Mutating a nanobody against a bacterial methyltransferase domain protein

The target is a bacterial methyltransferase type 11 domain-containing protein: MREAIVDYVKWALEHFSYEEPILDTCAGWEPNYYQPLFPGKRYIKQDMQEFDPPCIDILCDITDMKPVSDKSIGLVLNLESLEHIPYPQKAIDEIYRVLKPEGLLILTTVMHFKIHHAPKDYWRFTPEGIELLLRRFKILDCSLEGDLKRPKGIWVIAQKTSQPEEWGKLPVLRVVKSDDRFSEKMKRRMKRIIPKKNKK

Starting nanobody, numbered sequentially like the target: EVQLVESGGGLVQPGGSLRLSCAASGRTFWIGATGWFRQAPGQEREFVALIILSNGKTDYSDSAKGRFTISRDNAKNTVYLQMNSLKPEDTGVYFCAAVNVYDEDTYYWGQGTQVTVSS

In silico complex, binder last:
Amino acid sequence: MREAIVDYVKWALEHFSYEEPILDTCAGWEPNYYQPLFPGKRYIKQDMQEFDPPCIDILCDITDMKPVSDKSIGLVLNLESLEHIPYPQKAIDEIYRVLKPEGLLILTTVMHFKIHHAPKDYWRFTPEGIELLLRRFKILDCSLEGDLKRPKGIWVIAQKTSQPEEWGKLPVLRVVKSDDRFSEKMKRRMKRIIPKKNKK
Amino acid sequence: EVQLVESGGGLVQPGGSLRLSCAASGRTFWIGATGWFRQAPGQEREFVALIILSNGKTDYSDSAKGRFTISRDNAKNTVYLQMNSLKPEDTGVYFCAAVNVYDEDTYYWGQGTQVTVSS
Repeated sequence: MREAIVDYVKWALEHFSYEEPILDTCAGWEPNYYQPLFPGKRYIKQDMQEFDPPCIDILCDITDMKPVSDKSIGLVLNLESLEHIPYPQKAIDEIYRVLKPEGLLILTTVMHFKIHHAPKDYWRFTPEGIELLLRRFKILDCSLEGDLKRPKGIWVIAQKTSQPEEWGKLPVLRVVKSDDRFSEKMKRRMKRIIPKKNKK
Repeated sequence: EVQLVESGGGLVQPGGSLRLSCAASGRTFWIGATGWFRQAPGQEREFVALIILSNGKTDYSDSAKGRFTISRDNAKNTVYLQMNSLKPEDTGVYFCAAVNVYDEDTYYWGQGTQVTVSS
């Protein structure tokens, strides 16, 4: 668990509205660092495996969450898990199914990150890959950790809206924890821009 | 694909103010930085100001410092140039430009908006 992910969830709760219950998908074992951000709220932990001591409320595959009813969840968390899911589009489709109208998804995953097994490591997603997976959602935020070209993490807030014209479009990307080299390169490039010549 | 459209130009007396807008459309997540340039008749196009969209950092030409302010509204895909204390030498066509963060050889220009500072 990375402290930056807790900070992102906290930031999301300060900027966007959500309803109960909260479904923490692929929750993993204790300690759960996210549940304390929701004091007094109905918080449900899902995973495909149980742990010792037991801490999971719903045992199921995220790609087929039969115990979770359509349109029953106000906020879904899927944190640092998508790269370990063999059928990520099926997981996203199930998240969409269980979300209430206007329900919120907070999703984090890795891109420029070492191979790691928990239990298997299948995927690395680009921002456009996330855009494609989230084509039925309004994407409210997409934050890149460290760098726009080689981000360590990709963090997204998405909403199940009734306005299809808003769906599946990445917003202007935010960069968090960047250094001065990126900014200086962008300034230099902008100042050197050559007036457009004919396309050849 | 990214398209840029400027607005807000016009005729203003010396000492006056104008606010230019640059609205972006298309795949705006490709934009790393947006800036303003200007060109007087018979002159080369010159840099005025820039803003980095992902973090809000700015830079200005010497002639713009203290008088012009660039800002952004990422939710509206729009960048603004607030121009105060305008002088006749600020007269020219103002162009919005953007650089693609993922392809260093790709940049975009708007069509330009005329600013005339004259008594």

All structures and binding effects were computed, not measured.

1. The first candidate carried T34M in CDR1 and V101P in CDR3, and computed binding went down relative to the starting parent. Position 34 only grazed target Met190 with either side chain. Proline kept valine's contact with target Leu148 and added Met186 and a backbone hydrogen bond to Arg189, but binder Glu104 lost its salt bridge to target Lys149, perhaps offsetting those gains.

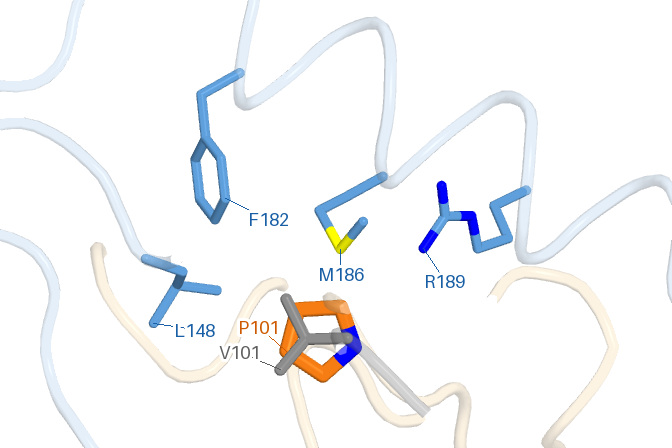
V101P near target Leu148, Met186 and Arg189, with the old side chain gray, the new one orange and target residues blue. Throughout, dashed lines are the polar contacts of just the one model drawn; some don't hold up in repeat predictions, and the text doesn't count them.

2. Pairing V101P with Y102I in CDR3 lowered computed binding. Tyr102 had hydrogen-bonded to the backbone of target Leu148 and rested against Lys149, whereas isoleucine merely brushed Arg189. The nanobody shifted, and its Pro101 lay against target Phe182 and Met186 instead of Leu148.

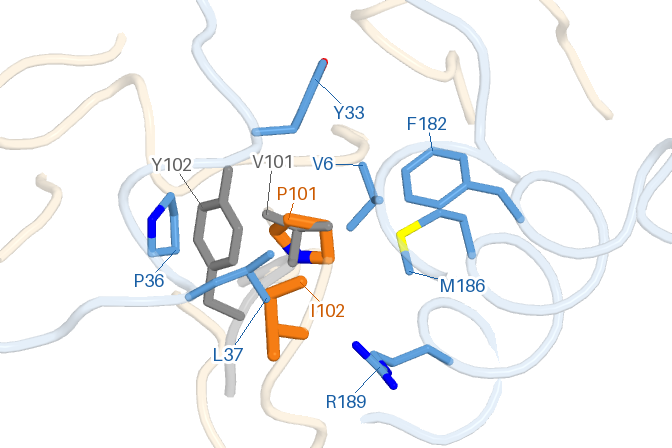
V101P and Y102I near target Phe182, Met186 and Arg189, with the old binder laid onto the new pose.

3. With L50R in CDR2 and Y102I, computed binding fell sharply. No reliable complex was predicted. Leu50 had nestled against target Lys187, Met190 and Lys191, so arginine may have brought positive charge too close to the lysines.

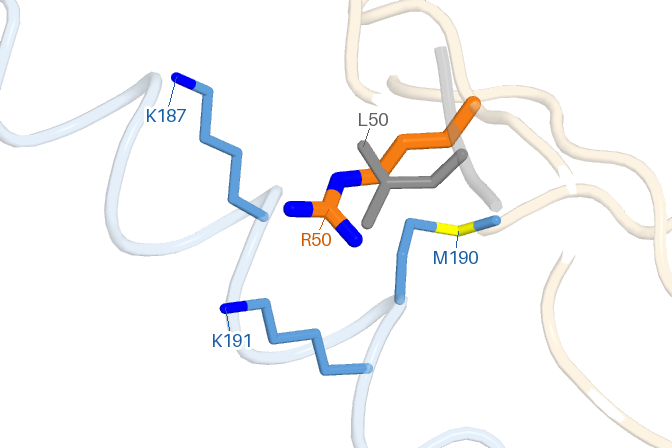
L50R near target Lys187, Met190 and Lys191.

4. T28L in CDR1 and S54D in CDR2 reduced computed binding, leaving the binding mode uncertain. Thr28 had scarcely reached target Val172, but Ser54 lay along Arg174 and paired backbones with Val175. A charged aspartate may be costly to bury against that strand.

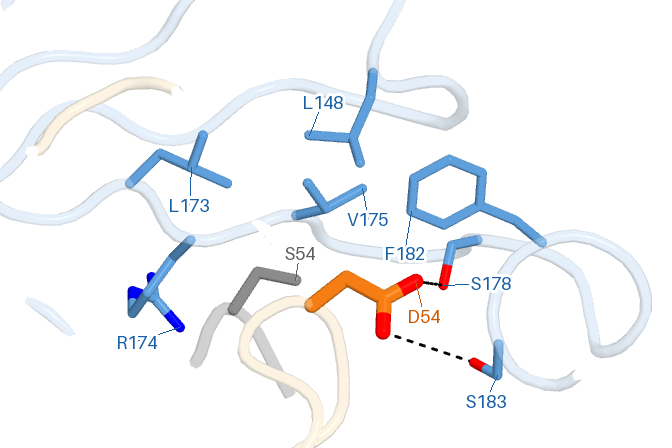
S54D near target Leu173, Arg174, Val175 and Phe182.

5. For L50I in CDR2 with Y107W in CDR3, computed binding went down. Isoleucine traded target Lys191 for Met186, while tryptophan left tyrosine's partner, target Ile193, for Met190 and Pro195. Binder Ile52 also lost target Met186 and Lys187, suggesting that the new shapes disturbed the fit along the helix.

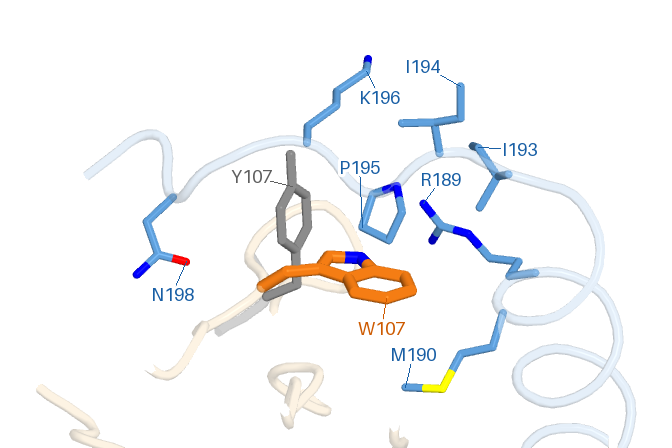
Y107W near target Met190, Ile193 and Pro195.

6. S54N in CDR2 with Y107H in CDR3 raised computed binding, and this candidate became the parent. Asparagine kept serine's contacts, reached target Phe182 and added a hydrogen bond to the Leu173 backbone. Histidine, like tyrosine, rested on target Ile193. Asparagine's neutral amide, which can donate hydrogen bonds as aspartate cannot, plausibly helped, although binder Lys57 lost its salt bridge to target Asp180.

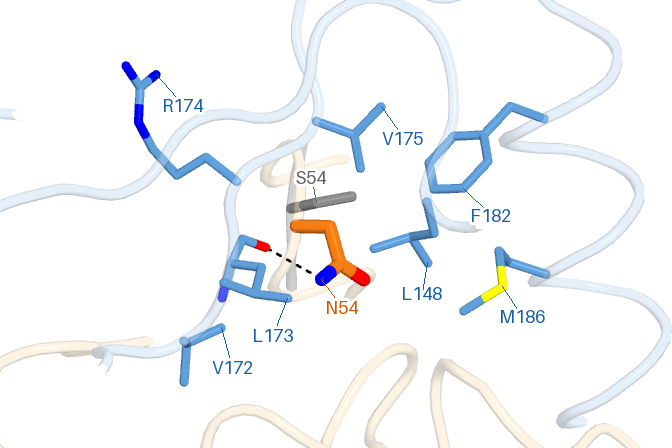
S54N near target Leu173, Arg174, Val175 and Phe182.

7. T34M and V101P were tried on the new parent, and computed binding dropped steeply. Thr34 had grazed target Met190 and Val101 had touched Leu148. With no dependable model of the new complex, contacts could not explain the size of the drop.

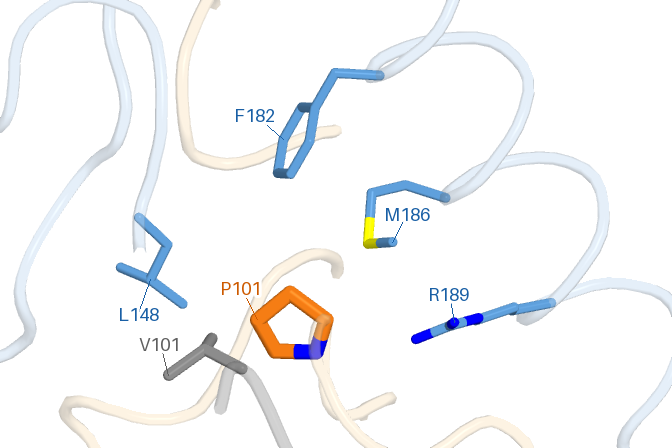
V101P near target Leu148, Met186 and Arg189.

8. Computed binding went up when V99D accompanied V101P in CDR3, and both were carried forward. Val99 had leaned on target Arg189 and Met190; aspartate formed a salt bridge with Arg189. Proline retained target Leu148, added Met186 and made a backbone hydrogen bond to Lys149, while binder Glu104 lost its salt bridges. Proline restricts a loop's backbone, which may explain why its outcome varied with the accompanying mutations.

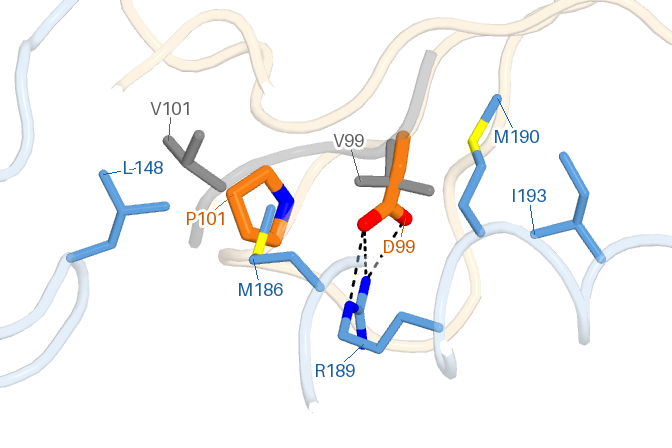
V99D and V101P near target Leu148, Met186, Arg189 and Met190.

9. The next candidate combined F29W in CDR1 with I52D in CDR2. Computed binding plunged, and the complex could not be modelled with confidence. Phe29 had sat against target Glu128, Leu170 and Leu173, and Ile52 against Phe182, Ser183 and Met186. Tryptophan may have been too large, or aspartate too polar for a mostly hydrophobic patch.

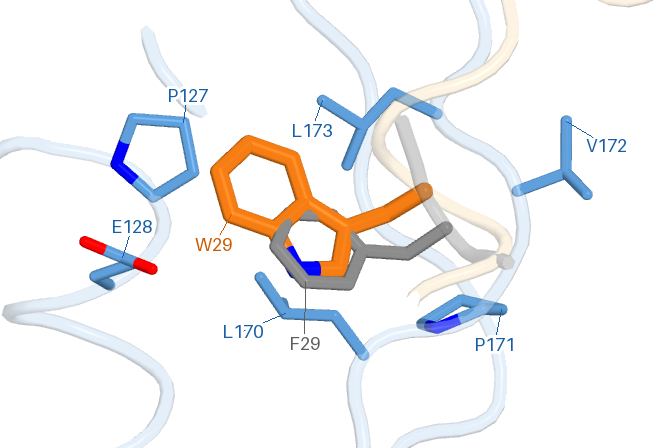
F29W near target Glu128, Leu170 and Leu173.

10. R27K in CDR1 with D59W in CDR2 sent computed binding far down, with no trustworthy placement on the target. Both original residues had formed salt bridges, Arg27 with target Glu128 and Asp59 with Lys191. Lysine preserved the charge with a different geometry, whereas tryptophan removed it, making D59W the likelier cause.

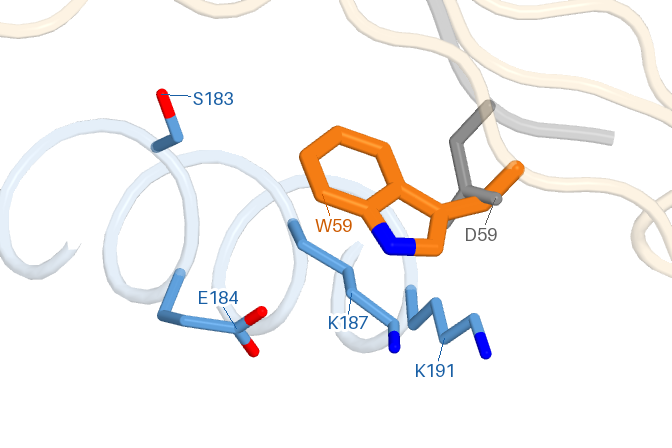
D59W near target Lys187 and Lys191.

11. Introducing D59R in CDR2 with D99Y and N100F in CDR3 cut computed binding heavily. No clear binding mode emerged. The aspartates had paired with target Lys191 and Arg189, and Asn100's backbone had hydrogen-bonded to Arg189. Removing both acids and adding an arginine probably suited this positively charged helix poorly.

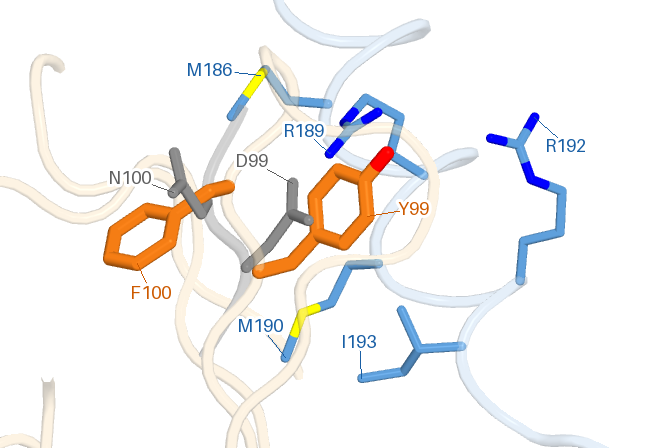
D99Y and N100F near target Met186, Arg189 and Met190, with the variant laid onto the parent's pose.

12. F29Y in CDR1, together with Y102I and D103G in CDR3, increased computed binding and gave a new parent. Tyrosine kept phenylalanine's packing and added a hydrogen bond to target Glu128, presumably through its hydroxyl, plus backbone pairing with Leu173. Neighboring binder Trp30 gained target Pro127 and Glu128. Ile102 still touched target Leu148 and Lys149 but lacked Tyr102's hydrogen bond. Asp103 had hardly reached target Arg189, and glycine made no lasting contact. The gains pointed toward CDR1, though no mutation was tested alone.

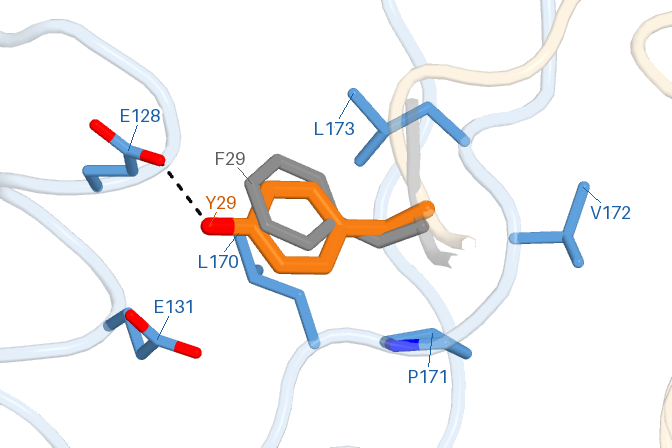
F29Y near target Glu128, Leu170 and Leu173.

13. After I52N in CDR2 and D99F in CDR3, computed binding was much lower and the predicted complex unreliable. Ile52 had covered target Ser183, Met186 and Lys187, and Asp99 had paired with Arg189. The candidate put a polar group at a packing site and an uncharged ring at a salt bridge; either could have hurt.

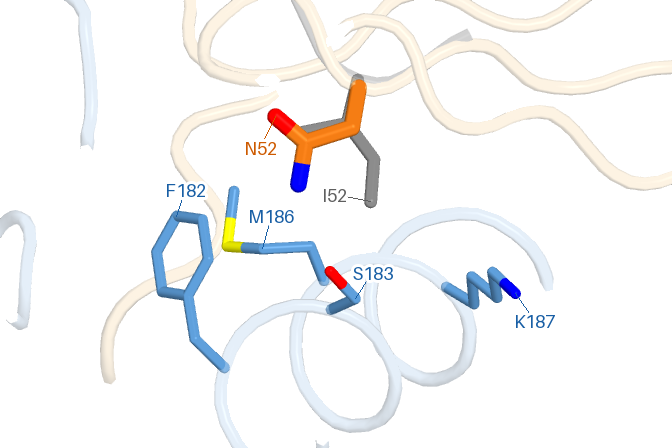
I52N near target Ser183, Met186 and Lys187, with the variant laid onto the parent's pose.

14. The reversion Y29F in CDR1, with N55S in CDR2, brought a large fall in computed binding. The nanobody's position became uncertain. Phenylalanine lacked the hydroxyl likely bonding to target Glu128, and serine may have been too short to keep Asn55's hydrogen bond to target Ser183. Earlier parents had accommodated Phe29, so reversion alone was an unconvincing explanation.

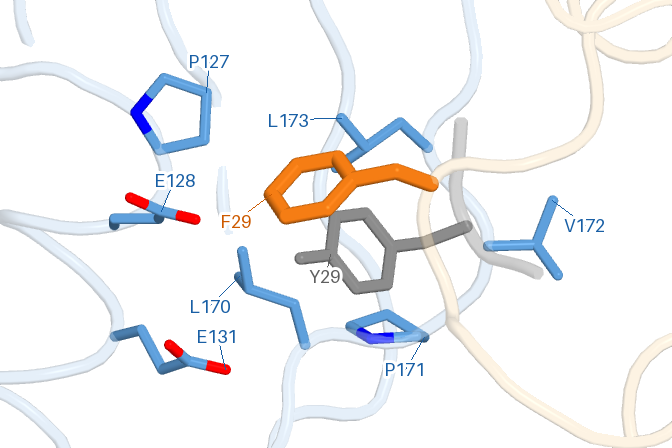
Y29F near target Glu128, Leu170 and Leu173.

15. I52E in CDR2 and A97V in CDR3 drove computed binding down sharply, yielding no credible complex. Ala97 had only skimmed target Met190 and Ile193, although valine might have crowded its surroundings. Glutamate, like aspartate and asparagine before it, probably replaced Ile52's hydrophobic contact with target Met186 poorly, despite the nearby Lys187.

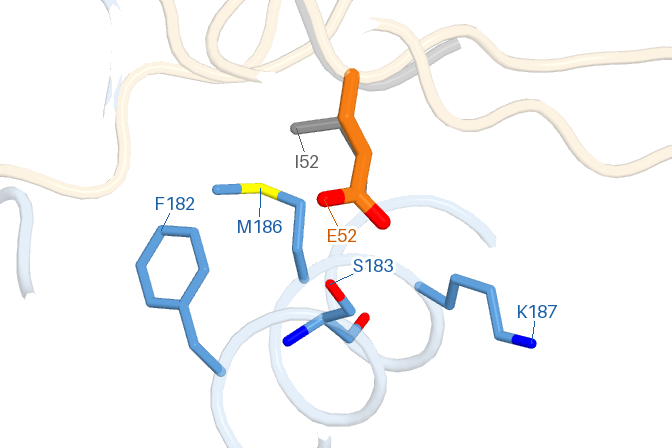
I52E near target Ser183, Met186 and Lys187.

16. With G32I in CDR1 and D59E in CDR2, computed binding went down steeply. Isoleucine reached target Leu148 and Met186, where glycine had made no stable contact. Glutamate kept the salt bridge to target Lys191 but left Lys187 and approached the like-charged Glu184. Binder Trp30 also lost packing against target Glu128. Charge repulsion or distortion of CDR1 may have outweighed the new packing.

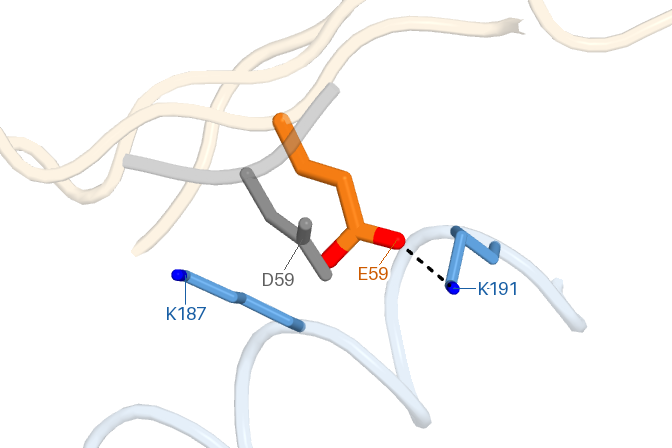
D59E near target Lys187 and Lys191.

17. T34H in CDR1, D59L in CDR2 and I102R in CDR3 greatly reduced computed binding, and no pose was dependable. Thr34 had only grazed target Met190. Leucine could not reproduce Asp59's salt bridge to target Lys191, and arginine replaced Ile102, which had touched target Leu148 and Lys149, with a charge that lysine might repel.

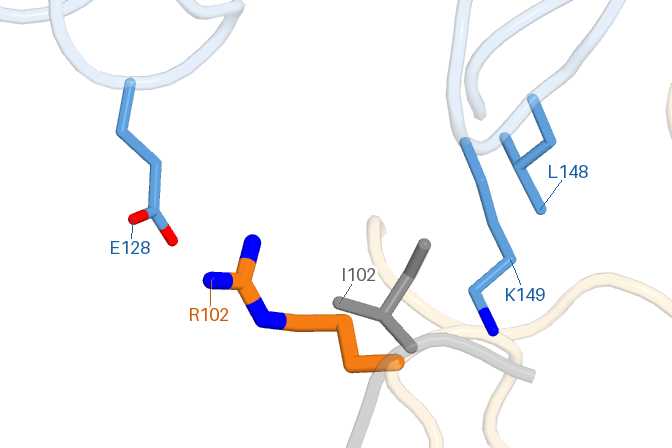
I102R near target Leu148 and Lys149, with the variant laid onto the parent's pose.

The best design was candidate 12, carrying F29Y, S54N, V99D, V101P, Y102I, D103G and Y107H. Its computed binding was far above that of the starting nanobody, and its interface was predicted with confidence.

Final sequence: EVQLVESGGGLVQPGGSLRLSCAASGRTYWIGATGWFRQAPGQEREFVALIILNNGKTDYSDSAKGRFTISRDNAKNTVYLQMNSLKPEDTGVYFCAADNPIGEDTHYWGQGTQVTVSS

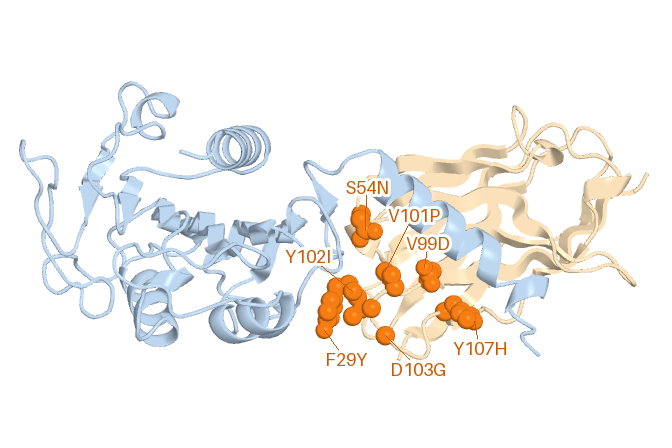
The final complex, with the target pale blue, the binder pale orange and side chains that differ from the start as orange spheres.

The predictions favor a binder that covers the target's helix from Phe182 to Ile193 with hydrophobic side chains and meets its positive charges with well-placed acids. Binder Leu50, Ile52 and Pro101 supplied that packing around target Met186 and Met190, while framework Phe37 and Trp109, with His107, covered target Ile193. Binder Asp59 and Asp99 paired with target Lys191 and Arg189.

Elsewhere, the models favor neutral hydrogen-bonding groups: binder Asn54 against target Leu173 and Val175, Asn55 at Ser183, and Tyr29 and Trp30 at Glu128, which also paired with binder Arg27. Binder Pro101 and Ile102 covered target Leu148, but appeared in improved candidates only in certain combinations.

The predictions argue against polar replacements for binder Ile52, positive charge at positions 50 or 102, aromatic rings at 99, larger residues at 34, and replacing Asp59, even with glutamate. Because mutations always came in groups, these preferences remain inferences.